# Fitting a helical minibinder to a Bacteroidales hydrolase

This site posed a problem of mixed chemistry: its helices exposed aliphatic and aromatic side chains right beside arginines and aspartates. Covering such a surface means shielding nonpolar groups from water while leaving charged ones solvated or paired. The target was a gamma-glutamyl-gamma-aminobutyrate hydrolase family protein from Bacteroidales, and its partner was a 72-residue minibinder that met it with two helices.

Target sequence: MIGGADIHPSYYNEEPIEQLGEVDSLRDVYDIALIRLAAQRNIPMLGICRGEQLINVAFGGTLYQDIPAQHPDTTVRHNQEEPSSVPTHTVHLLQGSAIAQITGQTELFTNTHHHQAVKQAAPGFRITAWTADSIPEAIENINGKPIWGVQFHPEALTMAGDSISARFFHFLVDKAAVSRRGK

Starting binder: MVSRRELRRVERRILRFLDEEQEEIEELGREYAEERGLSEEEKREIIERFKAIGEEHKQKIRQIFGFLYKLA

Predicted structure:
């Protein structure tokens, strides 16, 4: 029952609400520590889904604990019943952001499997993608650290043959290869 | 774009990082337990859990790179 659990609101100085799901406190401790250690080493990081949320929290950002409870007037689904290989909602990309440059797009059609989301970006990060109801779907570091996050699952779309989603992984590996050589 | 040789180099670097940081993360686990006044058995359980989580991350890295080799 480990992995994919909610992040406890104490990490962003909030009291838990009733709609908070299951929390795995030990995994949160481990993963937040790992994220901070990787950042100290300047290791390129892409957070996916819970991983994006953990990055945001590790650096001082906040989450919606439950989108339906805390953002109730939404016309957009954030937790699809369809397989992860099936895109179901539109994500709008910030011009000039890494996600826009990686994909070459102004919008993506993505999967969605979450009830938590980034609320306020951590200091030193910016939100770079949103759904139509303004739920953040991507973050990036703005201080030159090689740290990015996405709320959707590009790996599942890539396995289904989406070449645009594959660019995220090529980008990450290329950054890792260049960082090692270029220093 | 990135060769299979370069993918292997990046994978090894990430796996080494996970191994190198594991001891420090386990120490943070001991501190977590002490701050909460947990028993020695509870501390041992936390450290065993952290060892398992570390192995899970390495397995995920191997799976991701197995996927990337197919794309290369």
């Amino acid at each position: 029952m480990i992995g994919g659990a909610d992040i406890h609101p104490s990490y962003y100085n909030e009291e838990p609400i009733e709609q908070l799901g299951e929390v795995d406190s030990l995994r949160d401790v481990y993963d937040i520590a790992l994220i901070r250690l990787a950042a100290q080493r300047n290791i390129p990081m892409l957070g996916i889904c819970r991983g994006e949320q953990l990055i945001n929290v590790a650096f001082g950002g906040t989450l919606y604990q439950d989108i339906p409870a805390q953002h109730p007037d939404t016309t957009v689904r954030h937790n699809q019943e369809e397989p992860s290989s099936v895109p179901t909602h539109t994500v709008h990309l910030l011009q000039g952001s890494a996600i826009a440059q990686i994909t070459g797009q102004t919008e993506l059609f993505t999967n969605t499997h979450h009830h938590q989301a980034v609320k306020q970006a951590a200091p030193g990060f910016r939100i770079t993608a949103w759904t139509a109801d303004s739920i953040p779907e991507a973050i990036e570091n703005i201080n030159g650290k090689p740290i990015w996050g996405v709320q959707f699952h590009p790996e599942a779309l890539t396995m289904a043959g989406d070449s645009i989603s594959a660019r995220f992984f090529h980008f990450l590996v290329d950054k890792a290869a260049v960082s090692r050589r270029g220093k | 774009m990135v060769s299979r040789r370069e993918l292997r180099r990046v994978e090894r670097r990430i796996l080494r990082f996970l191994d190198e940081e594991q001891e420090e993360i386990e120490e943070l686990g001991r501190e977590y337990a002490e701050e909460r006044g947990l028993s020695e058995e509870e501390k041992r359980e936390i450290i065993e859990r952290f060892k398992a989580i570390g192995e899970e991350h390495k397995q995920k890295i191997r799976q991701i790179f197995g996927f990337l080799y197919k794309l290369a």

All structures and binding effects described here were computed, not measured. Each mutant was built on and compared with the baseline, meaning the best binder up to that point.

## The edges of the interface

The first mutant, with arginine in place of the binder's Glu24, performed about as well as the baseline in silico. Both side chains lay against target Leu37, probably through their methylene groups, which would explain the indifference to charge. A salt bridge also appeared between binder Glu6 and target Arg181, without evident benefit, and the mutation was not kept.

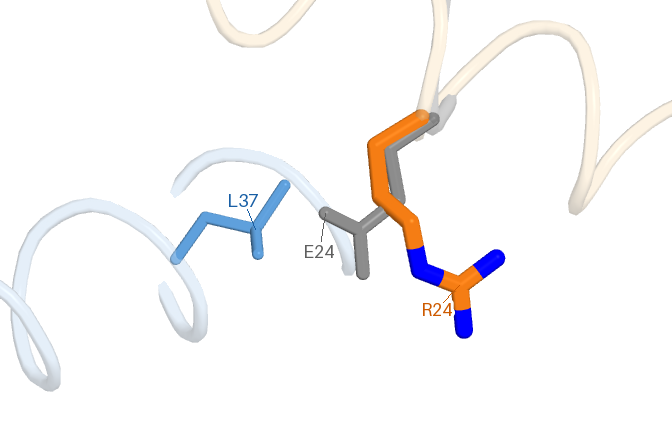
Arginine in place of binder Glu24 beside target Leu37, with the old side chain gray, the new one orange and the target blue. In every panel, a dashed line is a polar contact in that particular model; the text goes by what most predictions agree on, which may be fewer bonds.

Arginine in place of Lys70, near the end of the binder's second helix, made no appreciable difference in silico. The swap preserved a positive charge, and neither residue had a lasting contact with the target. Lysine stayed.

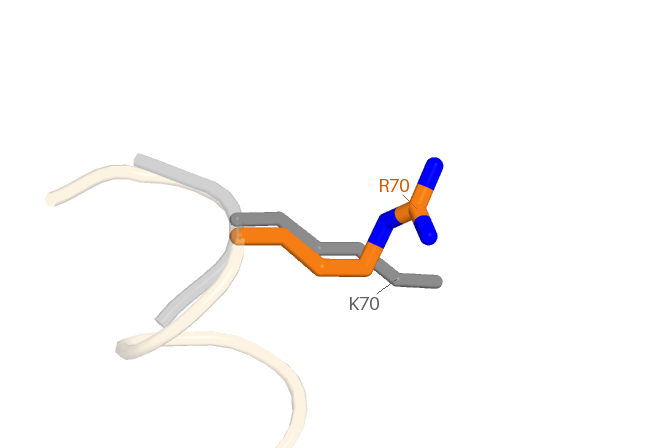
Arginine in place of binder Lys70, with no target residue near enough to show.

Next door, arginine in place of Leu71 also ran level with the baseline and was set aside. The leucine had only grazed target Thr158 and His170, and the arginine brushed Thr158 and Ala166. So little of this position met the target that even introducing a charge seemed to matter little.

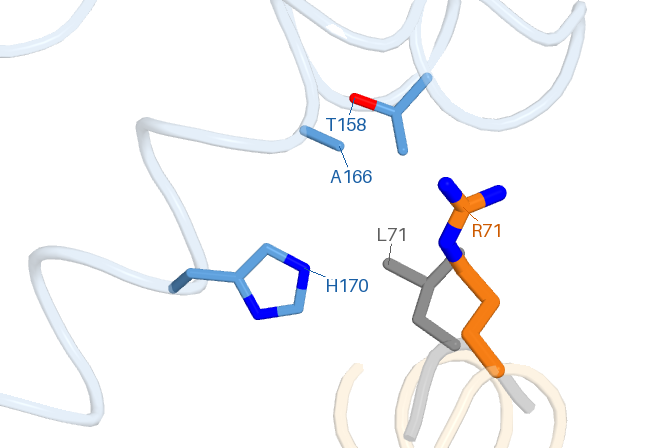
Arginine in place of binder Leu71, near target Thr158, Ala166 and His170.

A mutant with valine in place of Arg49 and aspartate in place of Glu56 roughly matched the baseline in silico. Valine kept the contact with target Leu26 but gave up a salt bridge to target Asp24. It also removed a positive charge from beside target Arg27, so the loss and the relief may have cancelled. Aspartate, though shorter than glutamate, still paired with that arginine. Neither mutation was carried forward.

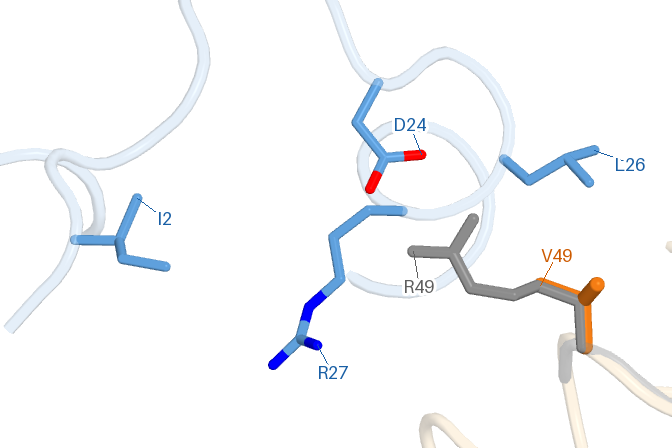
Valine in place of binder Arg49, with target Ile2, Asp24, Leu26 and Arg27.

## Along the target helix from Arg27 to Arg41

With leucine in place of Phe17 and asparagine in place of Glu20, both on the first helix, the binder underperformed in silico. The phenyl ring had spread across target Leu34, Leu37, Ala38, Arg41 and Ile43, whereas the smaller leucine reached only Ile43. The neutral asparagine lost the salt bridge to target Arg41. Binder Glu21 picked up packing against target Leu34 and Arg41, apparently too little to compensate. Either mutation could have caused the decline, and both were dropped.

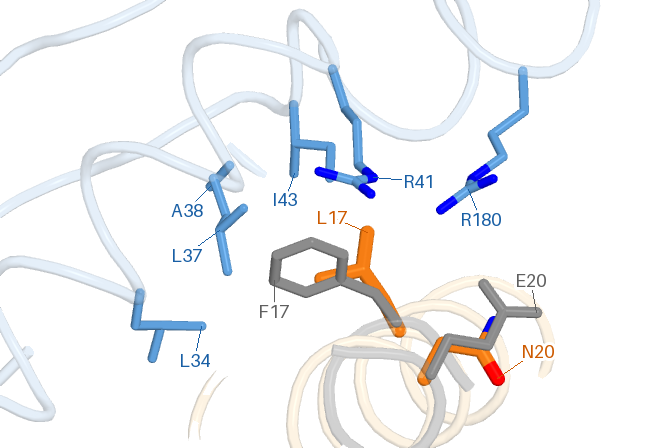
Leucine in place of binder Phe17 and asparagine in place of Glu20, with target Leu34, Leu37, Ala38, Arg41, Ile43 and Arg180.

Threonine in place of Phe17, together with tyrosine in place of His57, likewise underperformed the baseline and was discarded. Threonine also retained only target Ile43, and binder Leu18 lost touch with target Leu34. On the second helix, tyrosine preserved the histidine's packing with target Tyr30 and Leu34 and its hydrogen bond to Asp31, while adding contact with target Met1 and a hydrogen bond to Arg27. The missing phenyl ring, shared with the previous mutant, was the likelier cause, although it was never tested alone.

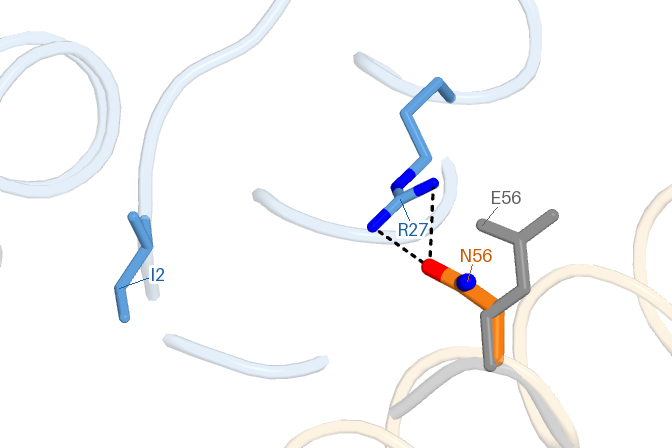
Asparagine in place of binder Glu56, with target Ile2 and Arg27.

That comparison is clearer alongside a mutant tried just before the threonine and tyrosine pair: glutamine in place of Glu6 with asparagine in place of Glu56, which was about even with the baseline in silico and was not kept. Binder position 6 skimmed target Ala177 either way. At position 56, a hydrogen bond to target Arg27 replaced the salt bridge, suggesting that a neutral polar partner was enough for that arginine.

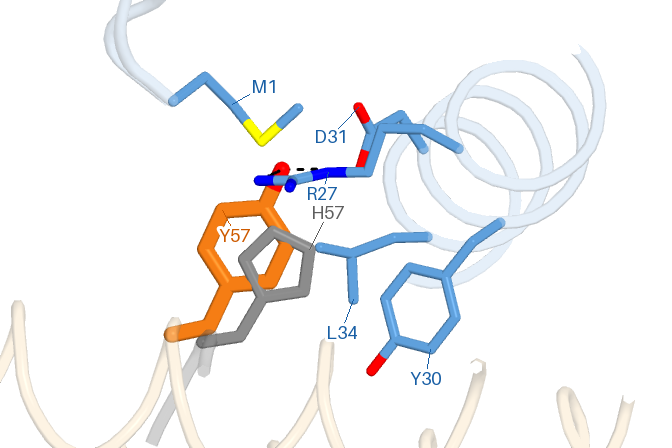
Tyrosine in place of binder His57, with target Met1, Arg27, Tyr30, Asp31 and Leu34.

Glutamine in place of Ile53, on the second helix, underperformed in silico, so isoleucine remained. Both residues rested against target Arg27 and Tyr30, and the backbone of binder Gly54 even gained a hydrogen bond to that tyrosine. The contacts therefore did not explain the result. One possibility was the cost of partly burying an amide where a hydrocarbon had sat.

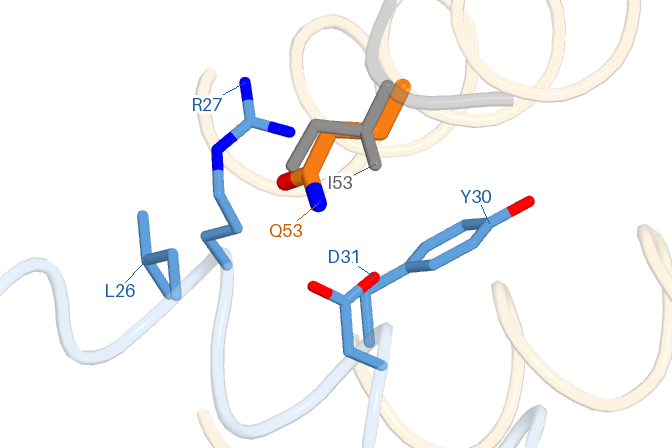
Glutamine in place of binder Ile53, with target Leu26, Arg27, Tyr30 and Asp31.

Combining arginine in place of Glu20 with isoleucine in place of Leu28 left computed performance essentially unchanged, and the baseline stood. The salt bridge to target Arg41 became a meeting of like charges, while position 28 went from a glancing contact with target Ala33 to equally faint ones with Val29 and Ala33. Unless isoleucine masked a penalty, that bridge was dispensable, which again pointed to Phe17 as the important loss in the earlier leucine and asparagine mutant.

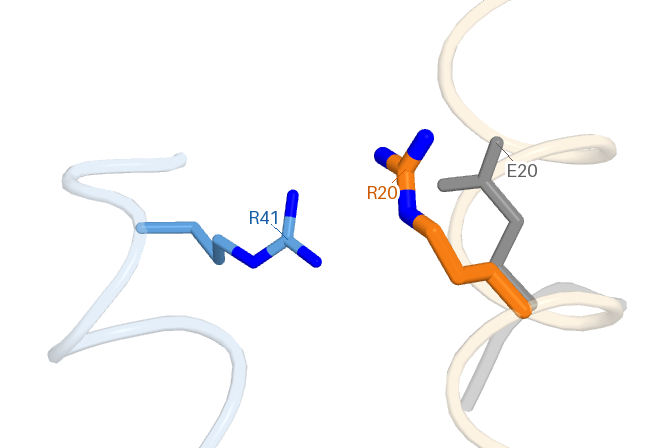
Arginine in place of binder Glu20, beside target Arg41.

## The surfaces around target Phe169 and Ala33

Methionine in place of Phe67 outperformed the baseline in silico and was carried forward. It sat against the same target residues as the ring had: Thr158, Met159 and Phe169. The new contacts came from its neighbours on the second helix, with binder Ile64 reaching target Phe169 and binder Phe65 reaching target Val173. A slimmer, flexible side chain may have let this end of the helix settle more snugly while remaining nonpolar.

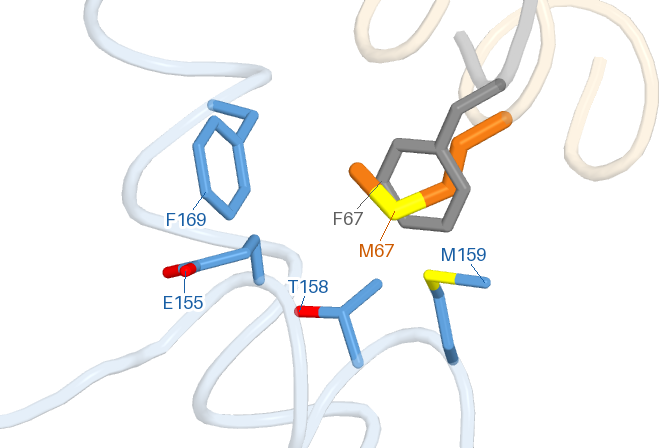
Methionine in place of binder Phe67, with target Glu155, Thr158, Met159 and Phe169.

On that background, serine in place of Ile14 plus valine in place of Leu28 outperformed in silico, giving a new baseline. Position 14 had no persistent target contact before or after. Valine packed against target Ala33, which leucine had merely brushed, and binder Ile25 now reached that alanine too. Binder Gln22 stopped packing against target Tyr30 but kept its hydrogen bond. A shorter side chain plausibly allowed a closer approach to alanine's small methyl group, though the serine's contribution could not be separated out.

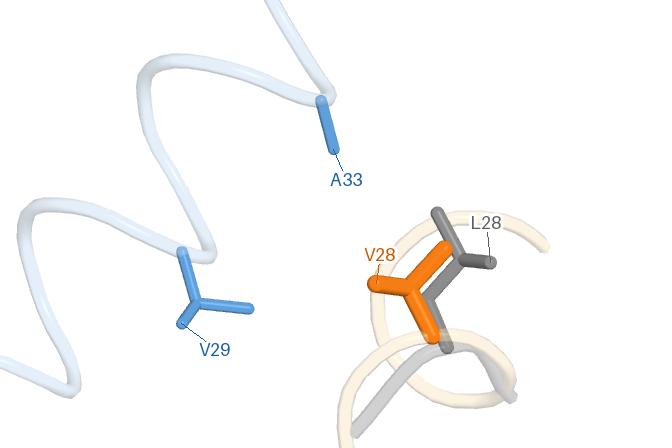
Valine in place of binder Leu28, with target Val29 and Ala33.

A mutant carrying glycine in place of Ile25 and leucine in place of Ile64 underperformed this baseline and was not kept. Binder Ile25 had covered target Tyr30, Ala33, Leu34 and Leu37, and glycine held none of them. Binder Glu21 gained packing with target Tyr30 and Leu34 but lost its salt bridge to Arg41, and the hydrogen bond from binder Gln22 disappeared. Leucine at position 64 maintained contact with target Phe169, while binder Leu68 gained target Val173.

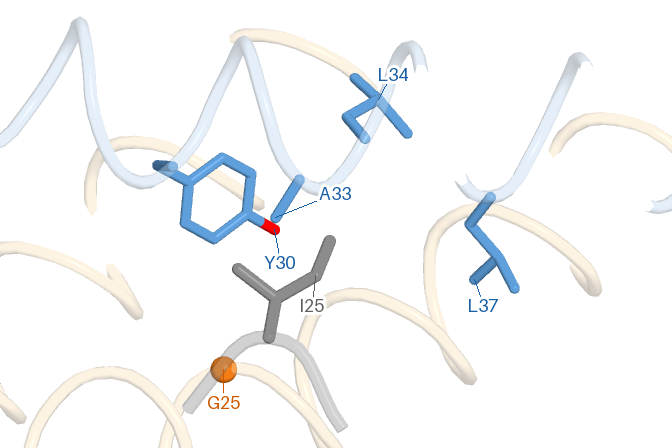
Glycine in place of binder Ile25 in the double mutant, with target Tyr30, Ala33, Leu34 and Leu37.

Alone, glycine in place of Ile25 underperformed by a wide margin in silico and was also rejected. The same packing, salt bridge and hydrogen bond vanished, as did the contact between binder Val28 and target Ala33. Glycine probably left a hollow over the nonpolar surface and may have loosened the helix. The milder decline of the double mutant suggested that Leu64 had offset some damage, but its effect with Ile25 intact remained unknown.

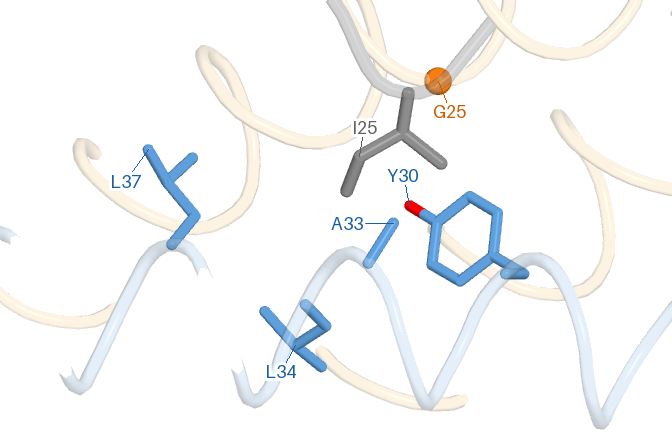
Glycine in place of binder Ile25 alone, with target Tyr30, Ala33, Leu34 and Leu37.

## The ends of the binder's second helix

Tried again on the updated baseline, arginine in place of Lys70 was neutral in silico. Even with methionine nearby at position 67, neither side chain engaged the target steadily, and lysine was retained.

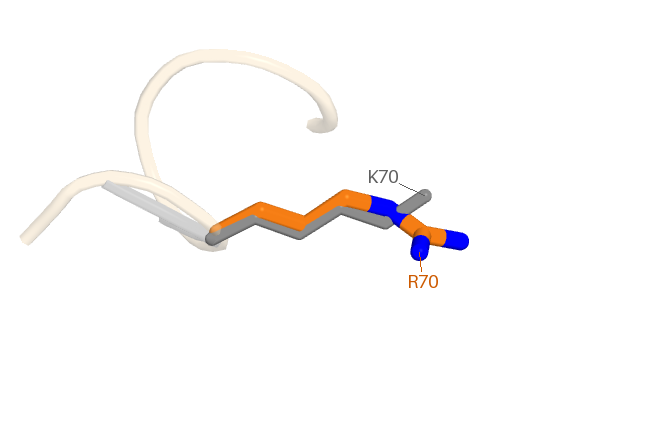
Arginine in place of binder Lys70, with no target residue within drawing distance.

Valine in place of Ile46 performed on a par with the baseline and was not adopted. Both branched side chains leaned on target Leu26, so isoleucine's extra carbon appeared unnecessary.

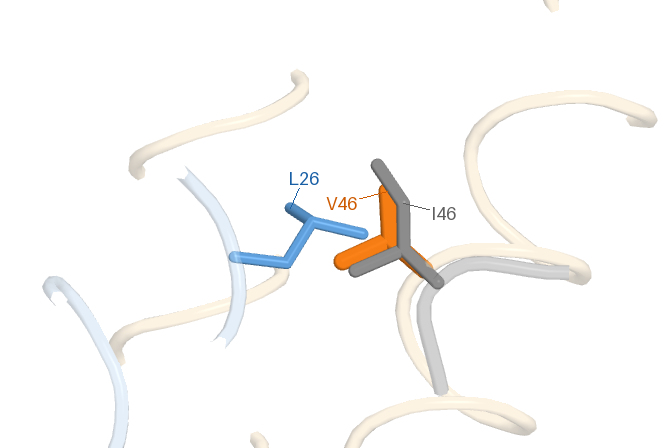
Valine in place of binder Ile46, beside target Leu26.

## The interface as a whole

The best design carried serine in place of Ile14, valine in place of Leu28 and methionine in place of Phe67. It outperformed the starting binder in silico, and its interface was predicted with confidence.

Final binder: MVSRRELRRVERRSLRFLDEEQEEIEEVGREYAEERGLSEEEKREIIERFKAIGEEHKQKIRQIFGMLYKLA

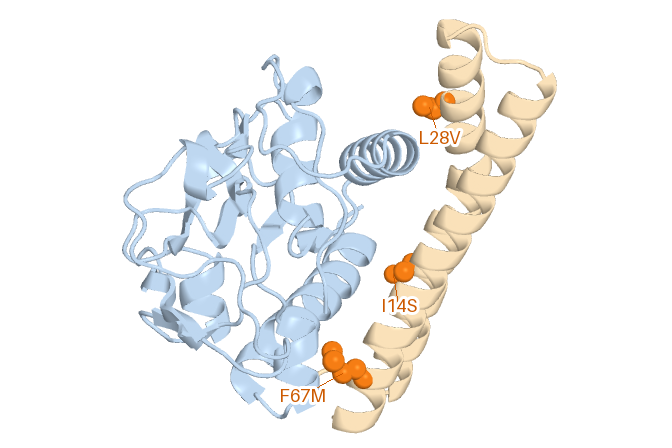
The final complex, with the target pale blue, the binder pale orange and the side chains that differ from the start as orange spheres.

The predictions favored nonpolar coverage of the target helix bearing Tyr30, Ala33, Leu34 and Leu37. On the binder, that meant a substantial aliphatic side chain at position 25, isoleucine over glutamine at 53 and, most likely, a broad aromatic ring at 17. Flexible methionine at 67 suited the patch around target Phe169, and compact valine at 28 was favored in company with serine at 14.

Polar contacts bordered this packing in the final model: binder Glu21 with target Arg41, binder Gln22 with target Tyr30, and binder His57 with target Asp31, none of them tested in isolation. Binder positions 6, 20, 24, 46, 49, 56, 70 and 71 tolerated the substitutions tried but offered no predicted gain. The changes to avoid, by these predictions, were shrinking Phe17, putting an amide at position 53 and, above all, removing the side chain of Ile25.